# Designing an antibody against the helical face of a phage tail assembly protein

How does an antibody grip a surface that is partly oily and partly charged? This site on a phage tail assembly protein is mostly helical, with nonpolar side chains lying among glutamates and serines. A binder has to cover the greasy patches while finding partners for the polar groups it shields from water.

Target sequence: MEPIVITLKHPIEIGDEKVEKLTIKRRATAKDLRCMDQEKGEIAKSAALLARLAEVPVSWVDQMDAADFTVAAEVVGSFLS

Starting antibody Fv: VH: EVKLLESGPGLVQPSQTLSLTCTVSGFLLFLSSVSWVRQPPGKGLEWIAAINALGIPDYNSALKSRLSINRDTSKSQVFLKMNSLQTEDTAIYFCTRYNYLELVLYWGPGTMVTVSS VL: DIQMTQSPPSLSASLGDKVTITCQASQDISNELAWYQQKPGKAPRQLIRYASTLVLGTPSRFSGSGSGRDFSFSISNVASEDIASYYCLQLYDLLTFGAGTKLEIK

Predicted structure:
């Protein structure tokens, strides 16, 4: 599968580095989807799944601007369908 | 399979409120953006409203004062209300969903709304 | 809101002709523009994404070009099944359709 790059309009800062993009390289499996079962609320479910598919800590997702998070969530949703 | 299906009243009178429902399947609303697009008979396509993955609405600025979009993610439904209907609001109303992998919109078949006394 | 100016509003072509439709955006939208075909009584069908990339299943006689504010769409070797209305759509900020172009075969 071709990777999907999500360019952040508002980069996040991790230590001394800026993270300007998230990359999703694979389709979700049923195991990936189960990460959402441990979360209450749709935003938390979306953040968990995004972090898992982008292979970043959820704490990186927690720092995202809301607009960037919304686009990323919609990209993730496209992988499920 | 992604599907969208619009339902509405068919015939309504001027000054009344239009209520439309888009019932979806094959994707999760809390991970999707859904839009309403309308088309008057013999005329072009007009985007009118959207609701994003977080449930935040956006509206066509020319129509914003008359529009309200909401959803119920547990029922896989998106709702559009339009107040103060006029005959010019007669159109086929479509709901759509954007797919970021294919970079295309998925469309429902549309529902005809006629505003007439 | 971003405005899209599409021209011409209608075209009449002979079979085998090449036709070209243009759209101009009111601001820079990079390449975030799609082209749609709509046959009477049907939902629109997307033909082109990202200004120039054919959607899977789009015949190769369709093409698109442009970036920034100025975009064009062409049909080479026009066939009878190409009788339809064509719309550009910007996806850069919300959605805006062009006014459309009706294609007829004379």
């Amino acid at each position: 599968m071709e990777p999907i790059v999500i360019t952040l309009k508002h980069p996040i800062e991790i230590g001394d580095e800026k993270v300007e993009k998230l990359t999703i390289k694979r389709r979700a499996t049923a195991k990936d989807l189960r990460c959402m079962d441990q979360e209450k609320g749709e935003i938390a479910k979306s953040a968990a799944l995004l972090a898992r598919l982008a292979e970043v800590p959820v704490s990186w997702v927690d720092q995202m601007d809301a607009a960037d998070f919304t686009v990323a969530a919609e990209v993730v949703g496209s992988f499920l369908s | 399979e992604v599907k969208l299906l619009e339902s509405g009243p068919g015939l309504v009178q001027p000054s009344q409120t239009l209520s439309l429902t888009c019932t979806v399947s094959g994707f999760l609303l809390f991970l999707s953006s859904v839009s309403w697009v309308r088309q008057p008979p013999g005329k072009g396509l007009e985007w009118i409203a959207a609701i994003n993955a977080l449930g935040i609405p956006d509206y066509n600025s020319a129509l914003k004062s008359r529009l309200s979009i909401n959803r119920d993610t547990s029922k896989s439904q998106v709702f559009l209300k339009m107040n103060s209907l006029q005959t010019e609001d007669t159109a086929i109303y479509f709901c759509t969903r954007y797919n970021y992998l294919e970079l295309v919109l998925y469309w429902g078949p549309g529902t005809m709304v006629t505003v007439s006394s | 809101d971003i405005q899209m100016t599409q021209s011409p509003p209608s075209l009449s072509a002979s079979l085998g002709d090449k036709v070209t439709i243009t759209c101009q955006a009111s601001q820079d939208i990079s390449n975030e523009l799609a082209w749609y075909q709509q046959k009477p009584g049907k939902a629109p069908r997307q033909l082109i994404r990202y200004a120039s990339t054919l959607v899977l299943g789009t015949p190769s006689r369709f093409s698109g070009s442009g970036s920034g504010r100025d975009f064009s769409f062409s049909i080479s070797n026009v066939a009878s099944e190409d009788i339809a209305s064509y719309y550009c759509l910007q996806l850069y900020d919300l959605l805006t359709f062009g006014a459309g172009t009706k294609l007829e075969i004379k």

Every structure and outcome here is a computed prediction, and none has been checked by experiment. HC and LC mark the antibody's heavy and light chains, and residues are numbered sequentially along each chain.

At the start, the heavy chain supplies the interface. Its CDR-H1 loop reaches from target Met36 to Gly77, CDR-H2 lies by Phe69, Thr70 and Glu74, and CDR-H3 follows the last helix out to Ser81.

## 1. What does HC L31Y/L54Y/Y98T do?

This candidate is predicted to weaken binding greatly. In the starting design, HC Leu31 rests against target Ser46, Ala73 and Gly77, HC Leu54 covers target Phe69 and Thr70, and HC Tyr98 only grazes target Ser78. After the replacements, the model finds no reliable placement for the antibody. A tyrosine may fit poorly in a leucine's space, but the individual effects cannot be separated.

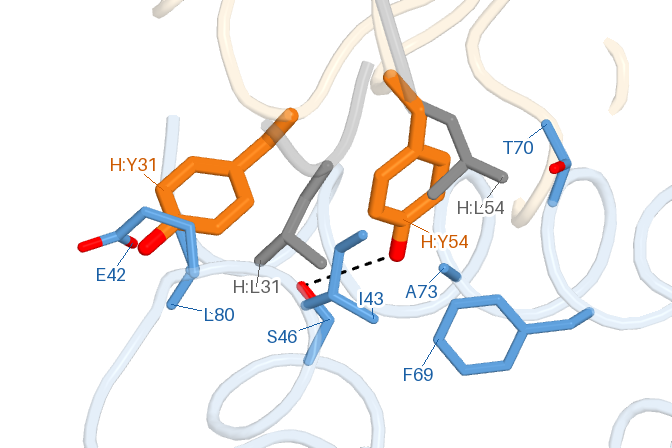
HC L54Y and L31Y near target Ser46, Phe69, Thr70 and Ala73, with old side chains gray, new ones orange and target residues blue. Only one of the repeated predictions is pictured each time, with dashes for its possible hydrogen bonds; the text goes by what most predictions agree on, which may be fewer bonds.

## 2. How does HC L28F/S33T fare?

The modelled interaction gets stronger, and this candidate becomes the running best. Both positions are in CDR-H1. HC Leu28 hardly reaches target Leu80, whereas the broader Phe28 lies against both Leu80 and Met36. HC Thr33 hydrogen-bonds to target Glu74, which the serine only brushed. Nearby, HC Phe30 picks up target Ser46, while HC Asn52 leaves Thr70. Either replacement could account for the gain.

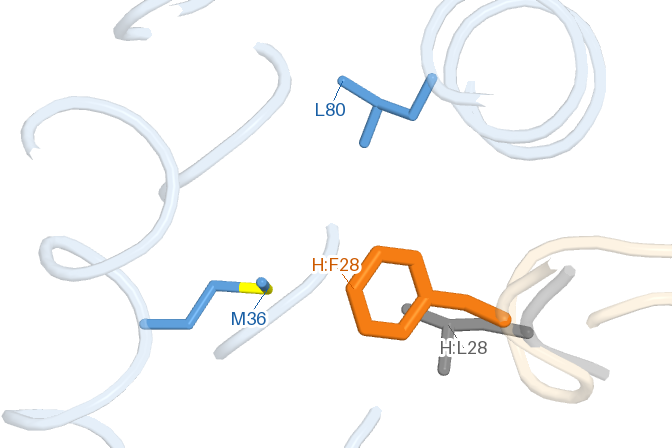
HC L28F beside target Met36 and Leu80.

## 3. What happens with HC Y100R?

It is predicted to strengthen binding and is carried forward. HC Tyr100, in CDR-H3, leans on target Glu74 and hydrogen-bonds to it. Arginine forms a salt bridge there, lays its long stem along target Val71 and Val75, and keeps the backbone hydrogen bond to Ser78. The likely advantage is a side chain that suits both the acid and its nonpolar neighbours. HC Asn52 also regains target Thr70 and HC Leu101 reaches Val75, though HC Phe30 gives up Ser46.

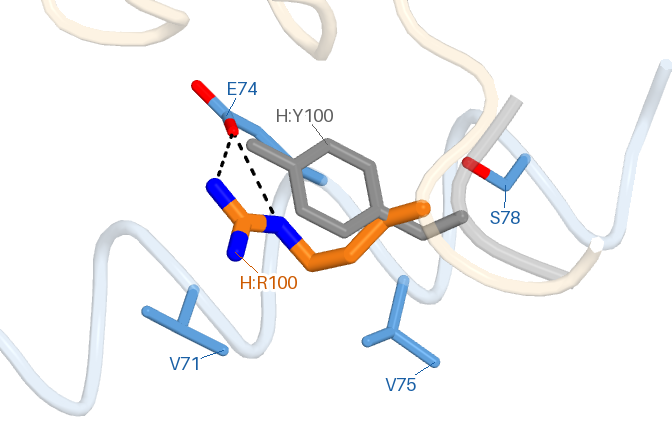
HC Y100R with target Val71, Glu74, Val75 and Ser78.

## 4. What is the effect of HC L31V/R97A/R100L?

The predicted effect is strongly negative, and no dependable complex emerges. Valine shortens the side chain at HC 31. Alanine cannot supply the hydrogen bonds that HC Arg97 makes to target Ser81 and the Gly77 backbone, and leucine at HC 100 cannot form a salt bridge with target Glu74. Any of these losses could matter.

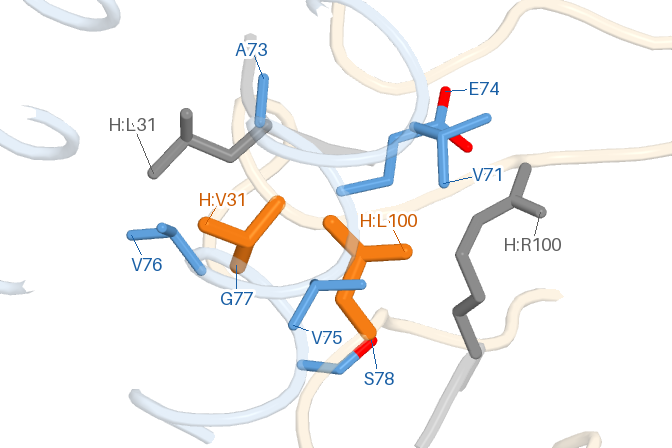
HC R100L and L31V, overlaid on the earlier design's pose, near target Val71 and Ala73 through Ser78.

## 5. Where does HC L31F/R100L land?

It scores far below the running best, again without a trustworthy binding position. HC Arg97 is intact this time, so keeping it is not enough. The ring at HC 31 may crowd target Ala73 and Gly77, but the simultaneous loss of the charge facing Glu74 leaves the cause open.

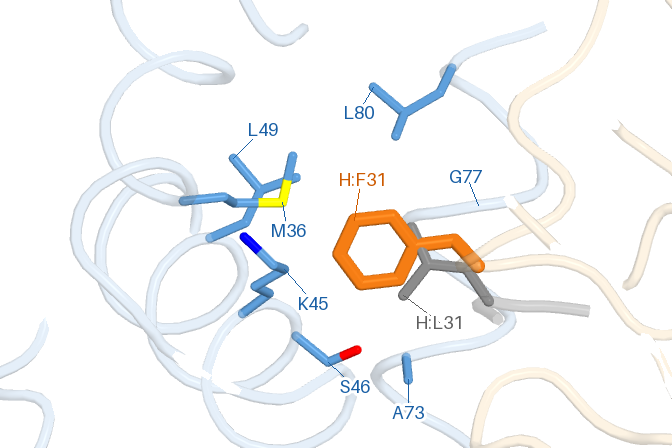
HC L31F among target Met36, Ser46, Leu49, Ala73, Gly77 and Leu80.

## 6. What comes of HC F28L/T33S/N99D?

The combination is predicted to be tolerated, with no clear gain, so the running best stays. Restoring HC Leu28 and Ser33 gives up the contact with target Leu80 and the hydrogen bond to Glu74. In CDR-H3, HC Asp99 hydrogen-bonds to target Ser78, where asparagine simply rested. HC Leu101 gains a backbone hydrogen bond to that serine but leaves Val75 and Phe79. The gains may offset the losses.

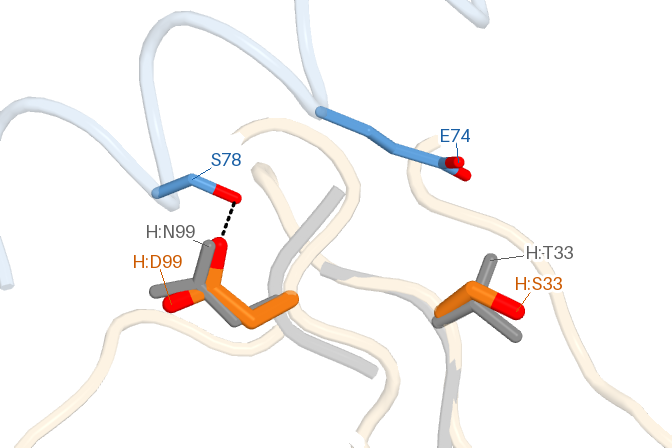
HC N99D and T33S near target Glu74 and Ser78.

## 7. What does HC T33E do?

Predicted binding is about the same, and the replacement is not kept. HC Thr33's hydrogen bond to target Glu74 gives way to a close approach between negative charges. That would normally be costly, and the contacts do not explain the tolerance. The result suggests that this hydrogen bond contributes little.

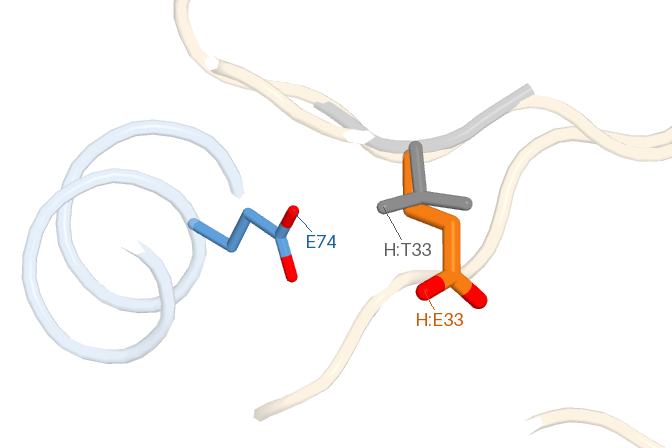
HC T33E next to target Glu74.

## 8. How does HC R97I fare?

This replacement is predicted to be very damaging. HC Arg97 hydrogen-bonds to the target's Gly77 backbone and to Ser81, whereas isoleucine makes no lasting contact. HC Phe27 and Phe28 gain contacts around the target's tail, but HC Ala53 loses its backbone hydrogen bond to Glu74, HC Thr73 stops resting on Glu42, and HC Asn99 on Ser78. A long, positive hydrogen-bond donor suits the exposed oxygens at a helix end, and here it probably steadies the wider interface.

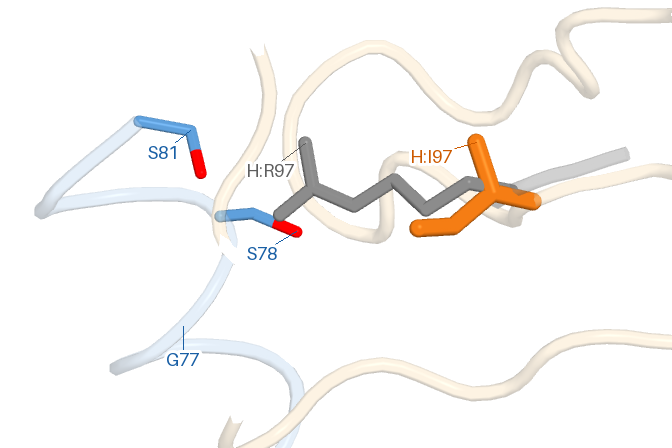
HC R97I with target Gly77, Ser78 and Ser81.

## 9. What follows from HC F30N/L101Y?

The modelled interaction gets much weaker. HC Phe30 covers target Met36, Glu42 and Lys45. Asparagine keeps only Glu42 of these, but hydrogen-bonds to Ser46 through both side chain and backbone. HC Leu101 nestles among target Ile4, Val75, Ser78 and Phe79, while tyrosine retains just Ile4. A salt bridge from HC Arg71 to target Glu42 also disappears. Lost nonpolar contact is a plausible cause, though this candidate alone cannot say which replacement matters more.

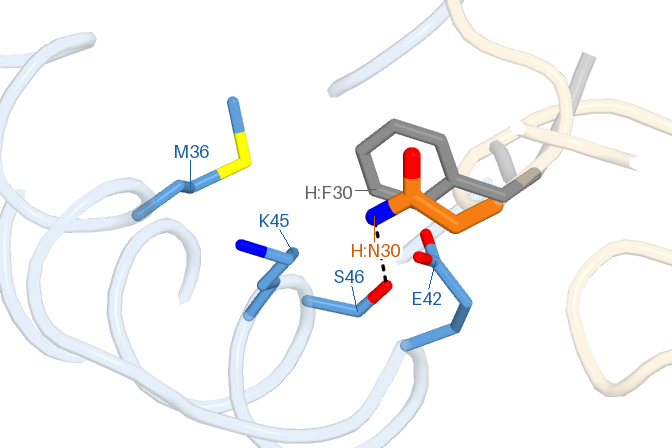
HC F30N with target Met36, Glu42, Lys45 and Ser46.

## 10. What is the effect of LC Y92G?

The predicted effect is neutral, and the running best stands. Neither tyrosine nor glycine at this CDR-L3 position keeps in touch with the target, which probably explains why removing a whole ring matters so little.

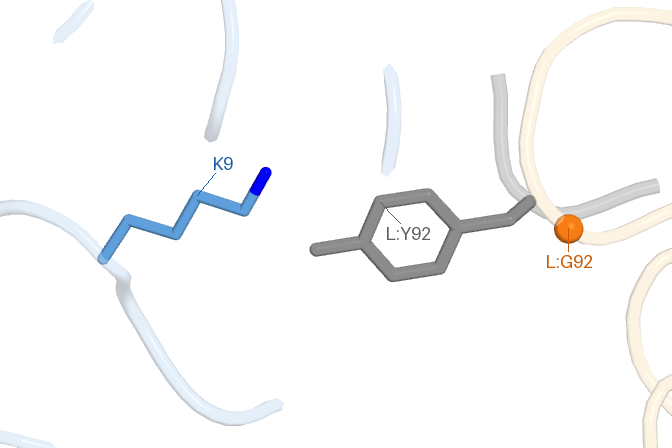
LC Y92G with target Lys9.

## 11. Where does HC L31N land?

It scores far below the running best, and the model can no longer place the antibody with confidence. This candidate isolates position 31. Asparagine is close to leucine in size but polar, and the small target residues Ser46, Ala73 and Gly77 probably form a shallow hollow that favors a nonpolar filling. The earlier tyrosine, valine and phenylalanine results hint that shape matters too, although each came with other replacements.

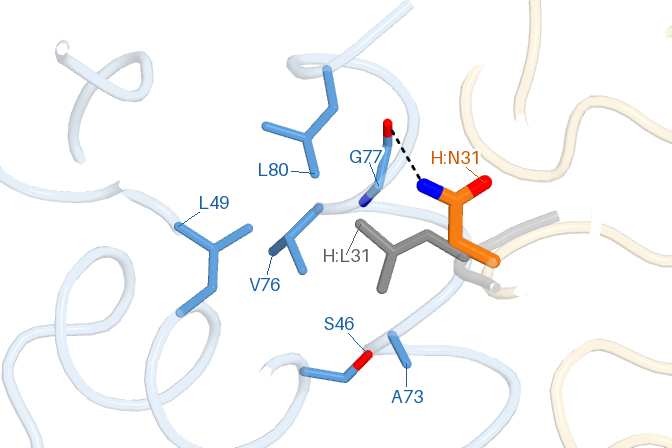
HC L31N among target Ser46, Leu49, Ala73, Val76, Gly77 and Leu80.

## 12. What happens with HC F30D/L31F/L101I?

Together they are predicted to weaken binding sharply, leaving no convincing complex. HC Asp30 puts a negative charge where phenylalanine covered target Glu42. HC Phe31 enlarges the side chain facing target Ala73 and Gly77, and HC Ile101 shifts the branch point of the one facing Val75 and Phe79. Each could contribute.

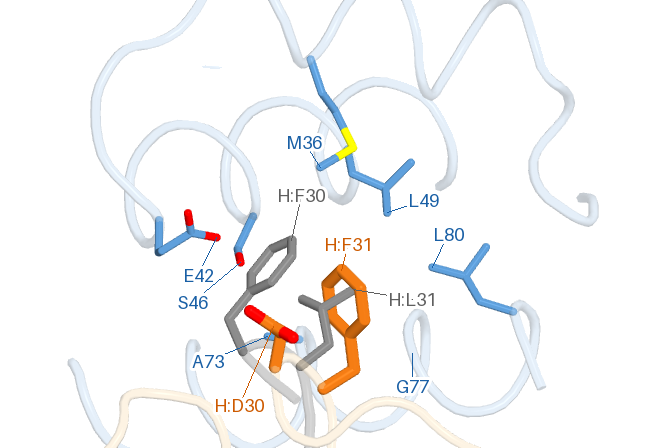
HC L31F and F30D near target Met36, Glu42, Ser46, Ala73 and Gly77.

## 13. What does HC G26P do?

The predicted effect is strongly negative. HC Gly26, at the start of CDR-H1, only skims target Ser81, and proline has no steady contact. The larger changes lie elsewhere: HC Phe28 trades target Leu80 for Met36, HC Arg97 loses its hydrogen bond to Gly77, and HC Arg71 loses its salt bridge to Glu42. Proline's rigid backbone may prevent a loop shape that glycine allows.

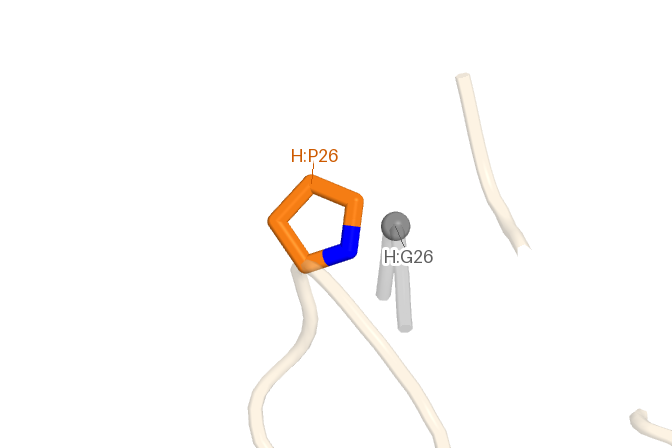
HC G26P, with no target residue near enough to be drawn.

## 14. How does HC F30N/T33L/E102K fare?

This combination is predicted to be advantageous and becomes the running best. HC Asn30 again exchanges phenylalanine's contacts with target Met36 and Lys45 for hydrogen bonds to Ser46. HC Leu33 gives up the hydrogen bond to target Glu74. HC 102, in CDR-H3, has no persistent contact before or after, though lysine could help electrostatically near an acidic site.

Around them, HC Phe28 adds target Met36, HC Leu31 adds Val76, and the HC Gly26 backbone bonds to Ser81. HC Arg97 loses its bond to the Ser81 side chain, and HC Arg100 leaves Val75. No single replacement can take the credit, but the presence of Asn30 here points to L101Y as the likelier problem in candidate 9.

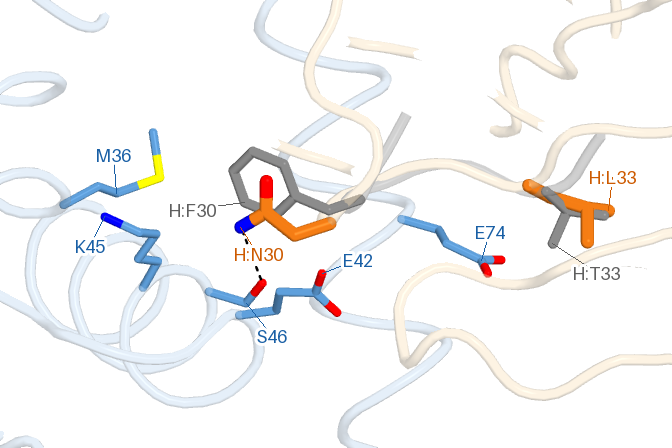
HC F30N and T33L with target Met36, Glu42, Lys45, Ser46 and Glu74.

## 15. What comes of HC F28I/Y106S?

The modelled interaction gets much weaker, so neither replacement is kept. HC Ile28 scarcely reaches target Leu80 and loses Met36, while HC Ser106 gives up tyrosine's light touch on Ser81. The contacts from HC Gly26 to target Ser81 and from HC Leu31 to Val76 vanish, although HC Arg100 regains Val75. Losing the ring at HC 28 may hurt, but leucine was tolerated there in candidate 6, so isoleucine's shape, Y106S or the changed surroundings may also matter.

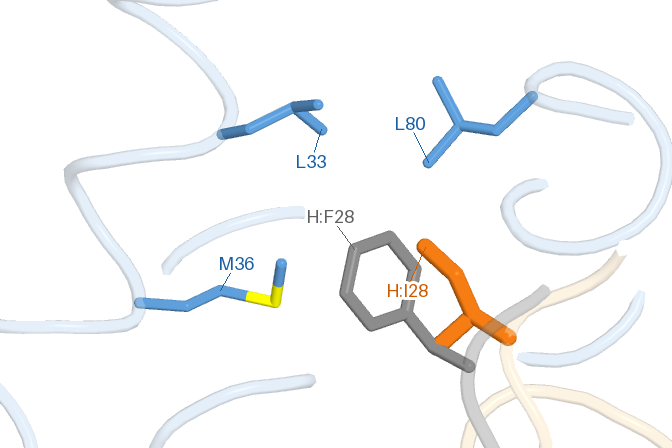
HC F28I near target Leu33, Met36 and Leu80.

## What this target wants

The best design overall is candidate 14, which carries HC L28F/F30N/T33L/Y100R/E102K. It scores far above the start, and its interface is predicted with confidence.

Final antibody Fv: VH: EVKLLESGPGLVQPSQTLSLTCTVSGFFLNLSLVSWVRQPPGKGLEWIAAINALGIPDYNSALKSRLSINRDTSKSQVFLKMNSLQTEDTAIYFCTRYNRLKLVLYWGPGTMVTVSS VL: DIQMTQSPPSLSASLGDKVTITCQASQDISNELAWYQQKPGKAPRQLIRYASTLVLGTPSRFSGSGSGRDFSFSISNVASEDIASYYCLQLYDLLTFGAGTKLEIK

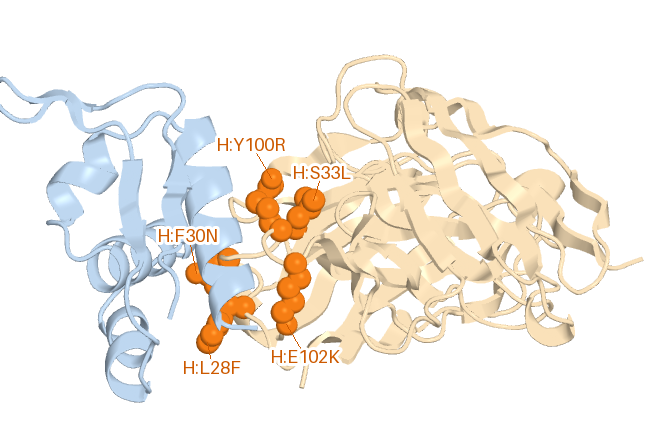
The whole final complex, with the target pale blue, the antibody pale orange and side chains that differ from the start as orange spheres.

The predictions favor leucine at HC 31 against target Ala73 and Gly77, arginine at HC 97 for the helix end, and arginine at HC 100 to pair with Glu74. With less direct evidence, they favor phenylalanine at HC 28 across target Met36 and Leu80, and leucine at HC 101 among Ile4, Val75 and Phe79. HC 30 can offer either an aromatic surface or an amide for target Ser46, while HC Ala53 and Leu54 hold the stretch from target Phe69 to Glu74. HC 33 and LC 92 appear permissive.

The predictions argue most clearly against a polar amide at HC 31, a nonpolar side chain at HC 97 and proline at HC 26. Ring-sized replacements at HC 31 or 101 also look risky, though they were tested only in combination.